The starting design was a 73-residue minibinder that lay with its second and third helices, and the loop between them, against a largely hydrophobic surface of a GmrSD restriction endonucleases C-terminal domain-containing protein from the Terrabacteria group.

Target sequence: MEVKSGISSNFVTYVSRNIDKPFEIEHIWADKYDRHKNEFNSEEEFARYRNRIGGLLLLPRGFNQSFGDAEYKDKVGPYFAQNLLARTLNPQCYNKNPNFLTYRKQSGLPFKPYPTQFAKADLDERQELYRLICEEIWNTKIFEREGALLN

Starting binder sequence: DDDDDEEFFEELEEFVEMYDDDDEDEDEDEEERRRRLLTRGIRLLLASIAFGFEFPSERSRRTLLKLFDYQRR

Co-folded model of the target and the binder:
């Protein structure tokens, strides 16, 4: 758990000053509009949606680079080995993982798996999830702040 | 529109510079600047979610939440 008041040195190193930036943005959708013509009226509309934060992950550089133009169905398996955002796309995260299941239940956050497809509506769901996680982290810190203040 | 965006990107720039000291290309135009700021802001947000980091100010939190609204446009 990071320090409550201000920037953790680990957080800053992780995101900004690392010479070998260890994490890069991963787009869940490859840049292949042809795969999404049933959902979007133009390549420009697809590009805007593809760049929305609900369609993004933060993955290790080597891992991210290995996907190329892979379809979602071929990426969701490997996502299980990664951080919470990538891992929670995979149905195995919801099976016999009691710490995550407890967190999901207690927080009420609308996590759900996407076993084979990640469509426009699924991206919209993930974007709302990301917003709620931000609010949960910042508001749930009230309980952690009270505990941390007693420390 | 551009006036509202200008204020947003000024706030975003202030936030990004607080956490990232490798942030300017003196040759960039305004469109490049805004894209750079969005990318860096998004990285900070994704990292915050991944590590549970709480930003210390209401202004920083408000700026990051505005990223969601900006992306809906």
């Amino acid at each position: 758990m990071e320090v409550k008041s201000g920037i953790s040195s680990n957080f800053v190193t992780y995101v900004s000053r690392n010479i070998d930036k260890p994490f890069e943005i991963e787009h869940i959708w490859a840049d292949k509009y042809d795969r999404h013509k049933n959902e979007f009226n133009s390549e420009e509309e697809f590009a805007r949606y593809r760049n929305r934060i609900g369609g993004l992950l933060l993955l290790p550089r080597g891992f991210n680079q290995s996907f190329g133009d892979a379809e979602y169905k071929d990426k969701v398996g490997p996502y299980f080995a990664q951080n919470l955002l990538a891992r929670t796309l995979n149905p195995q995260c919801y099976n016999k993982n009691p710490n995550f299941l407890t967190y999901r239940k207690q927080s009420g956050l609308p996590f759900k798996p996407y076993p084979t497809q990640f469509a426009k509506a699924d991206l919209d769901e993930r974007q709302e999830l990301y917003r709620l996680i931000c609010e949960e982290i910042w508001n749930t810190k009230i309980f952690e702040r009270e505990g941390a203040l007693l420390n | 529109d551009d006036d509202d965006d200008e204020e947003f990107f000024e706030e975003l720039e202030e936030f990004v510079e607080m956490y990232d000291d490798d942030d300017e290309d003196e040759d960039e135009d305004e469109e490049e600047r805004r894209r750079r700021l969005l990318t860096r802001g998004i990285r900070l947000l994704l990292a915050s979610i991944a590590f549970g980091f709480e930003f210390p100010s209401e202004r920083s939190r408000r700026t990051l939440l505005k990223l969601f609204d900006y992306q809906r446009r």

The binder's second helix ran across target residues F11, V15, I53, L56 and Y130, while its loop and third helix gathered around the target's W138. All structures and binding effects here were model predictions, and experiments might show otherwise. Each step altered the best binder so far, called the parent sequence.

The first step changed L to I at position 45, where leucine had touched the target's I53 and C134. This was predicted to be advantageous. Isoleucine kept I53 and traded C134 for W138, so its branched shape may have fitted better there. I45 was carried forward.

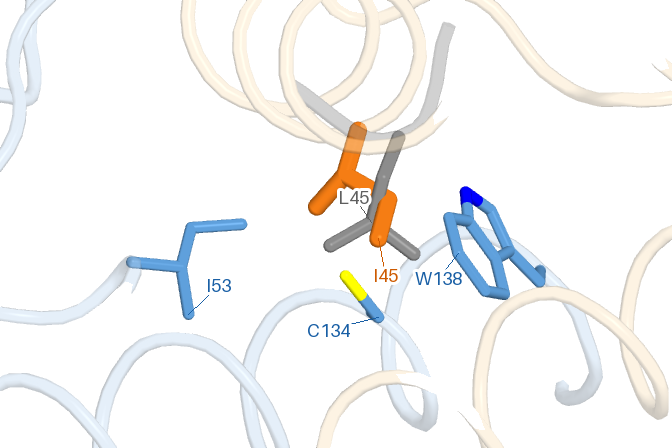
L to I at position 45 near target I53, C134 and W138, with the old side chain gray, the new one orange and target residues blue. Each close-up shows one of several predicted models, with close polar atoms joined by dashes; the text follows the consensus of the predictions, so the two can differ.

Next came D to N at position 20, a loop site without lasting target contact. The change was predicted to be tolerated but was not kept. Asparagine made no stable contact either, suggesting that this charge mattered little.

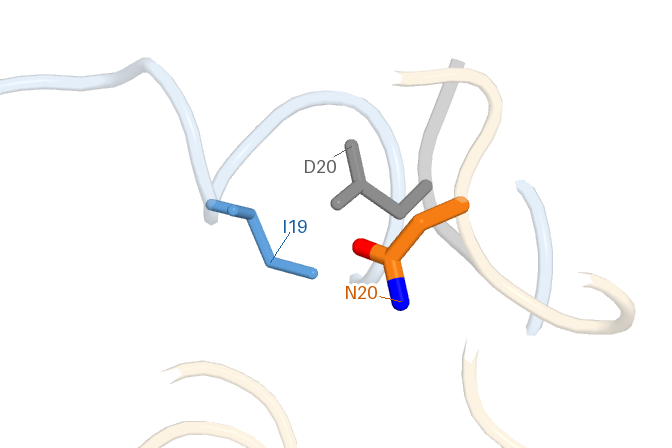
D to N at position 20, with target I19.

One step paired M to L at position 18, away from the interface, with I to P at position 42, which had rested on target I53 and L56. The pair was predicted to be damaging. L18 stayed off the target, and P42 held only I53. Proline may have disturbed the second helix, though neither change was tried alone.

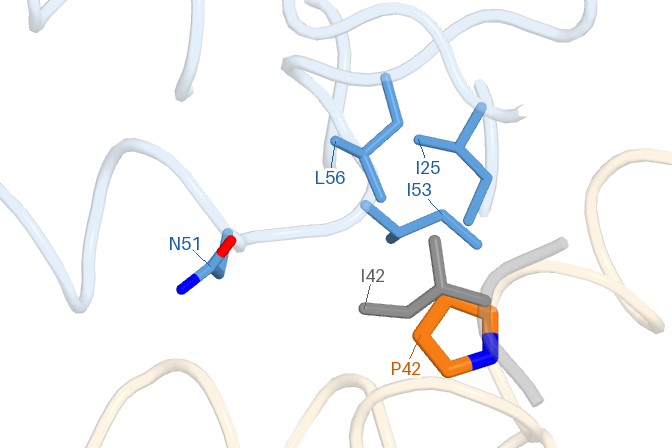
I to P at position 42, with target I25, N51, I53 and L56.

In the third helix, L to Y at position 65 replaced a side chain lying against the target's W138. The variant was expected to be a weaker binder. Tyrosine kept W138 and added E135, but the binder's Q71 lost a hydrogen bond to the backbone of target N51. The larger ring perhaps nudged the helix.

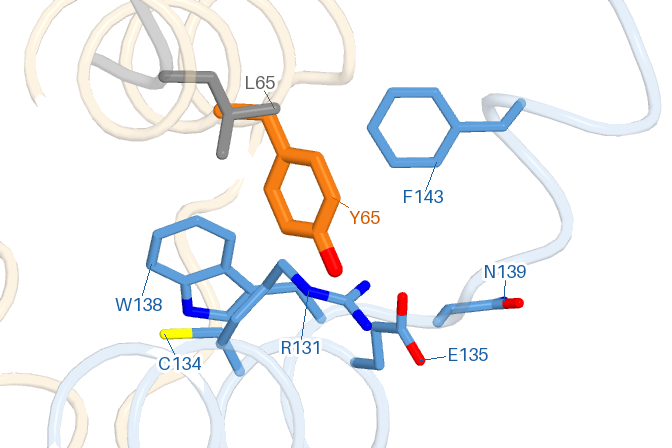
L to Y at position 65, with target residues including E135 and W138.

F to P at position 53 was then combined with F to L at position 68. The former phenylalanine had touched target F11 and Y14, the latter I53, Q127, Y130, R131 and C134. Together they were predicted to be severely damaging. P53 only grazed target I137, and L68 retained just I53. Stripping packing from two sites probably explained the loss, although their shares could not be separated.

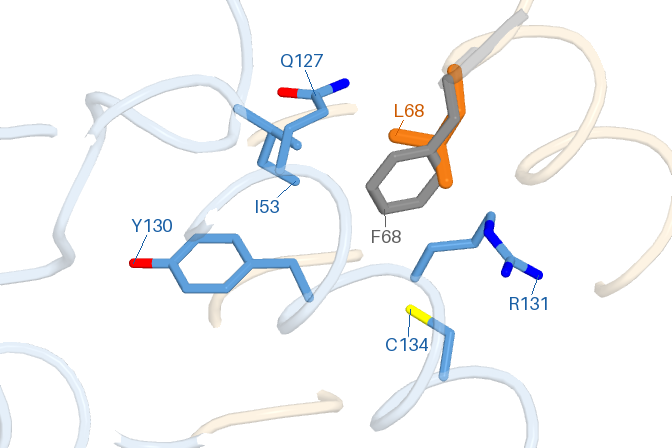
F to L at position 68, with target I53, Q127, Y130, R131 and C134.

Another step joined R to K at position 40, which had no persistent contact, with L to P at position 46, nestled among target I53, L56, L58, L85 and Y130. A far weaker binder was expected. K40 remained unengaged, P46 reached only I25 and L56, and the binder shifted on the target. Proline lacks the backbone NH that a helix needs for hydrogen bonding, making it the likelier, though unproven, cause.

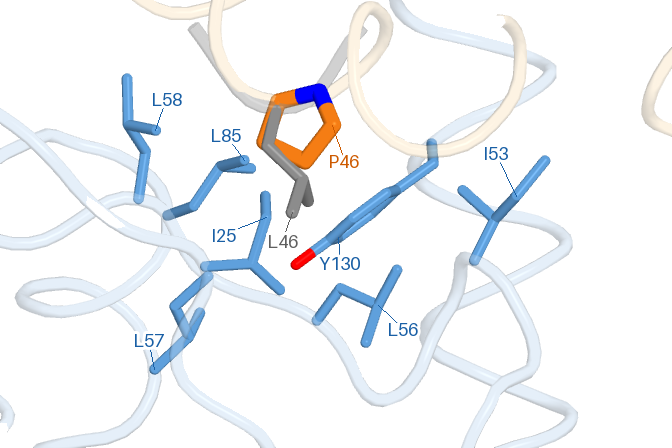
L to P at position 46, with target residues including I53, L56, L58 and Y130.

The loop received F to V at position 53, removing the ring that lay on target F11 and Y14. This was predicted to be tolerated, and the parent sequence stood. Valine touched only F11, so the Y14 contact appeared dispensable.

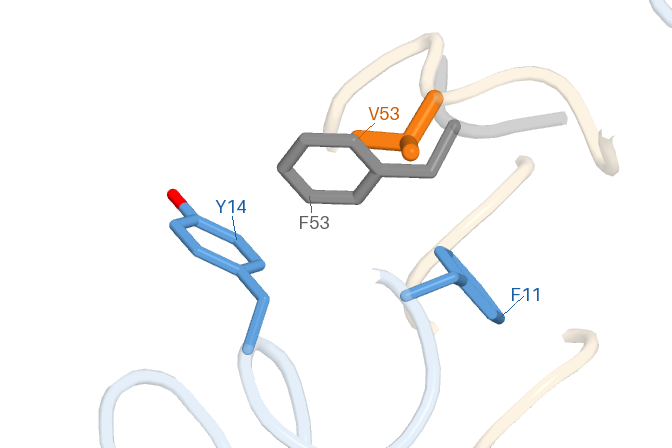
F to V at position 53, with target F11 and Y14.

With F to I at position 53, the same ring on target F11 and Y14 gave way to isoleucine. Predicted binding was about the same, and the change was set aside. Isoleucine reached both residues, again suggesting that an aromatic side chain was optional.

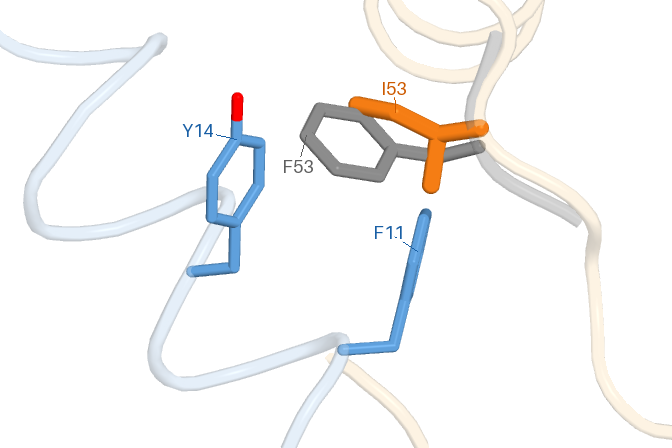
F to I at position 53, with target F11 and Y14.

Nearby, F to A at position 55 cut back a side chain touching target F11 and W138. The change was predicted to be tolerated, without being adopted. Alanine still met W138, though the binder's S48 lost its hydrogen bond to that residue. The ring apparently contributed little overall.

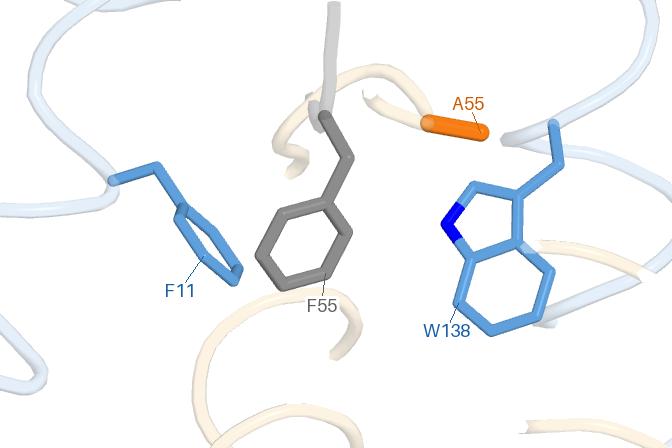
F to A at position 55, with target F11 and W138.

The following step made two loop changes: F to Y at position 53, on target F11 and Y14, and E to R at position 54, which had only brushed F11, I137 and W138. The result was expected to be a stronger binder, and both entered the parent sequence. Y53 kept F11, while R54 settled against I137 and W138. Arginine's long side chain can lie well against tryptophan, which may have helped, but the gain belonged to the pair.

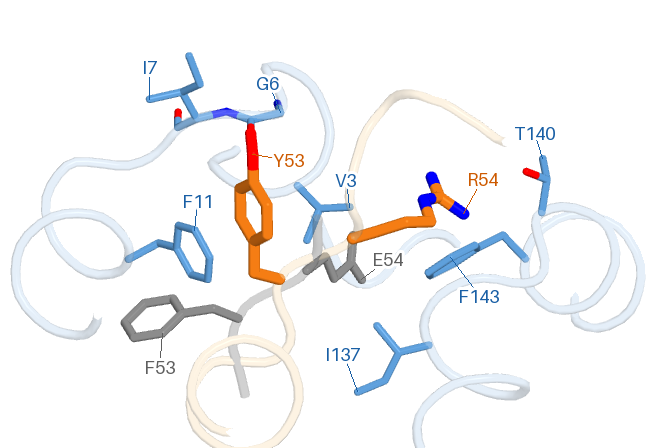
F to Y at position 53 and E to R at position 54, with target residues including F11 and I137.

A to F at position 47, beside target F11, came together with F to M at position 68, which had covered I53, Y130, R131 and C134. The combination was predicted to be damaging. F47 reached target N10, F11 and L58, while M68 let go of I53. Flexible methionine may have filled its site less well than a ring, but either change could have contributed.

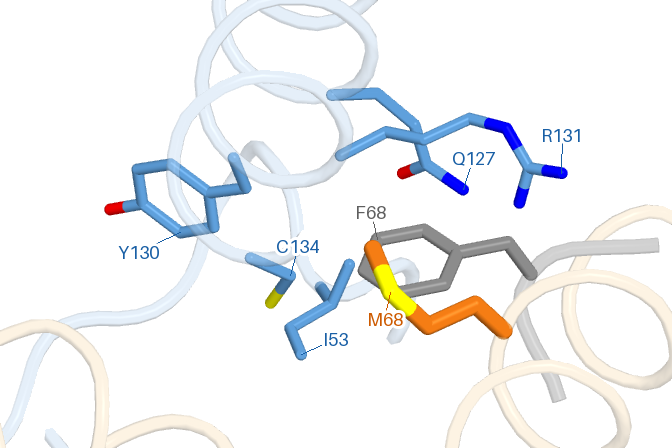
F to M at position 68, with target I53, Q127, Y130, R131 and C134.

On its own, A to Y at position 47 enlarged the small residue facing target F11. It was predicted to be tolerated, and alanine stayed. Tyrosine spread across F11, Y14, V15, F23 and L58, so extra contacts did not guarantee a gain. The room for a ring here also cast suspicion on M68 in the preceding step.

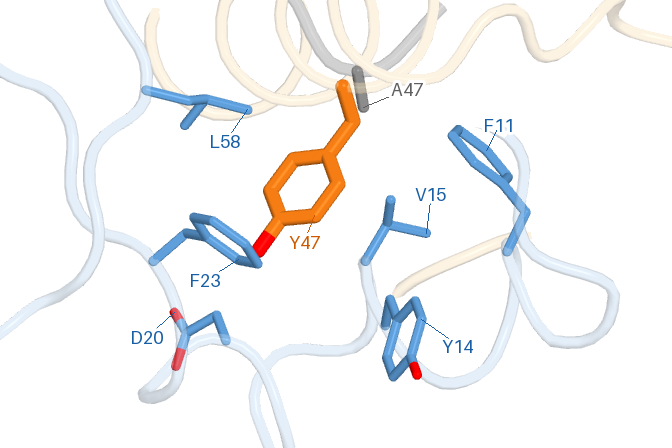
A to Y at position 47, with target residues including F11, Y14, V15 and F23.

S to V at position 48 replaced a serine that was hydrogen-bonded to the target's W138. A weaker binder was expected. Valine touched F11 and I137 but could not form that bond, and the binder's R61 lost its own bond to the W138 backbone. Since the serine's bond had vanished harmlessly with A55, valine's bulk and poor fit in helices may also have mattered.

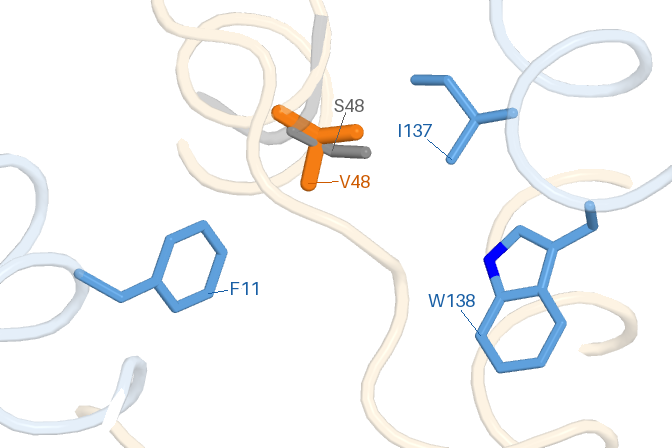
S to V at position 48, with target F11, I137 and W138.

At the end of the second helix, F to S at position 51 removed a ring resting on target N10 and Y14. This was predicted to be damaging. Serine touched S9, F11 and Y14 and formed a backbone hydrogen bond with V3, yet these probably did not replace the ring's hydrophobic surface.

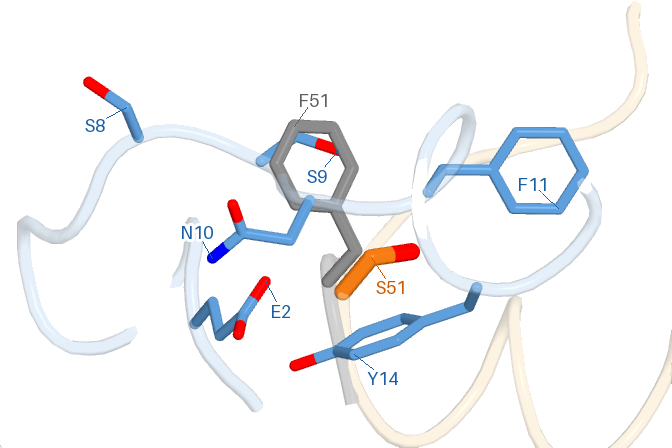
F to S at position 51, with target residues including N10, F11 and Y14.

Then came L to W at position 44, where leucine had met target F11 and V15. The change was predicted to be advantageous and joined the parent sequence. Tryptophan kept both contacts and added V12 and S16, while the binder's Y19 also reached V12. The broad ring likely covered more of this target helix.

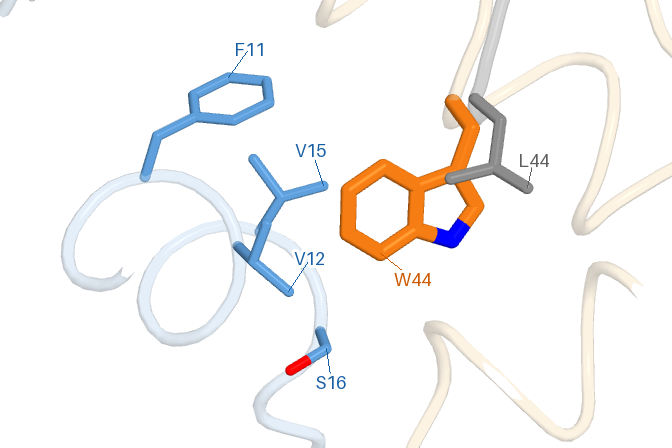
L to W at position 44, with target F11, V12, V15 and S16.

D to E at position 22 lengthened a loop residue that had scarcely reached target N18. It was predicted to be tolerated and was not retained. Glutamate found no lasting partner, consistent with a peripheral site.

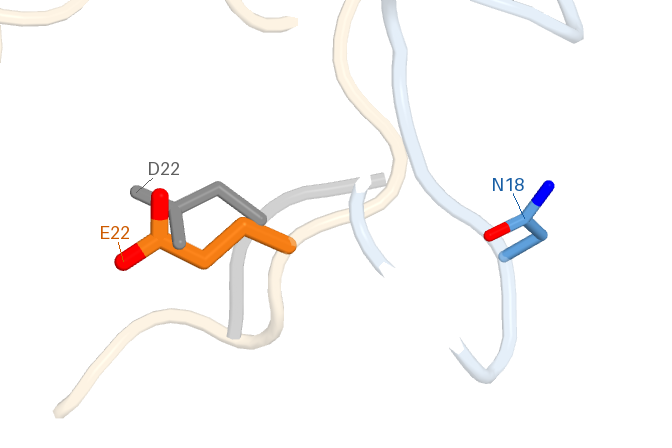
D to E at position 22, with target N18.

F to W at position 68 enlarged the ring set against target I53, Y130, R131 and C134. This variant was expected to be a weaker binder. Tryptophan kept those contacts, but the binder's Y53 and F55 lost theirs with target W138, and its I42 left L56. The extra bulk may have unsettled packing elsewhere.

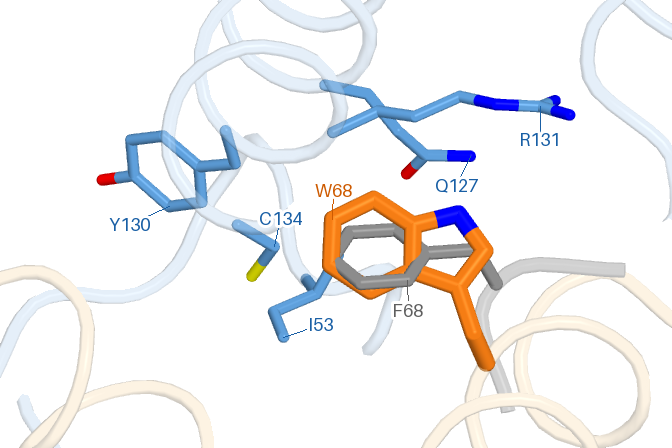
F to W at position 68, with target I53, Q127, Y130, R131 and C134.

The best design overall carried W44, I45, Y53 and R54. It was expected to be a much stronger binder than the start, and its interface was modelled with confidence.

Final binder sequence: DDDDDEEFFEELEEFVEMYDDDDEDEDEDEEERRRRLLTRGIRWILASIAFGYRFPSERSRRTLLKLFDYQRR

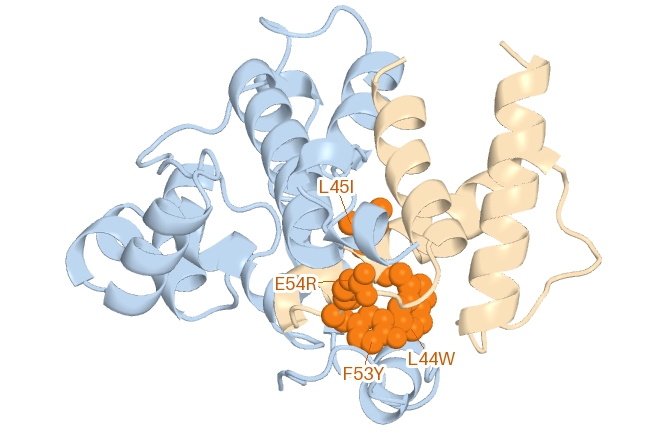
The final complex, with the target pale blue, the binder pale orange and side chains that differ from the start as orange spheres.

For this target, the predictions favored a hydrophobic second helix: a broad tryptophan at binder position 44 over target F11 and V15, isoleucine at 45 against I53, and aliphatic residues at 42, 46 and 49 across the patch around I53, L56 and Y130. They preferred small, polar serine at 48 and leucine at 65 beside the target's W138, with phenylalanine at 51 and 68. In the loop, Y53 and R54 were favored as a pair, while binder positions 20, 22, 47, 53 and 55 each accepted single substitutions. The predictions argued against proline in the second helix, valine at 48, serine at 51, and larger side chains at 65 or 68.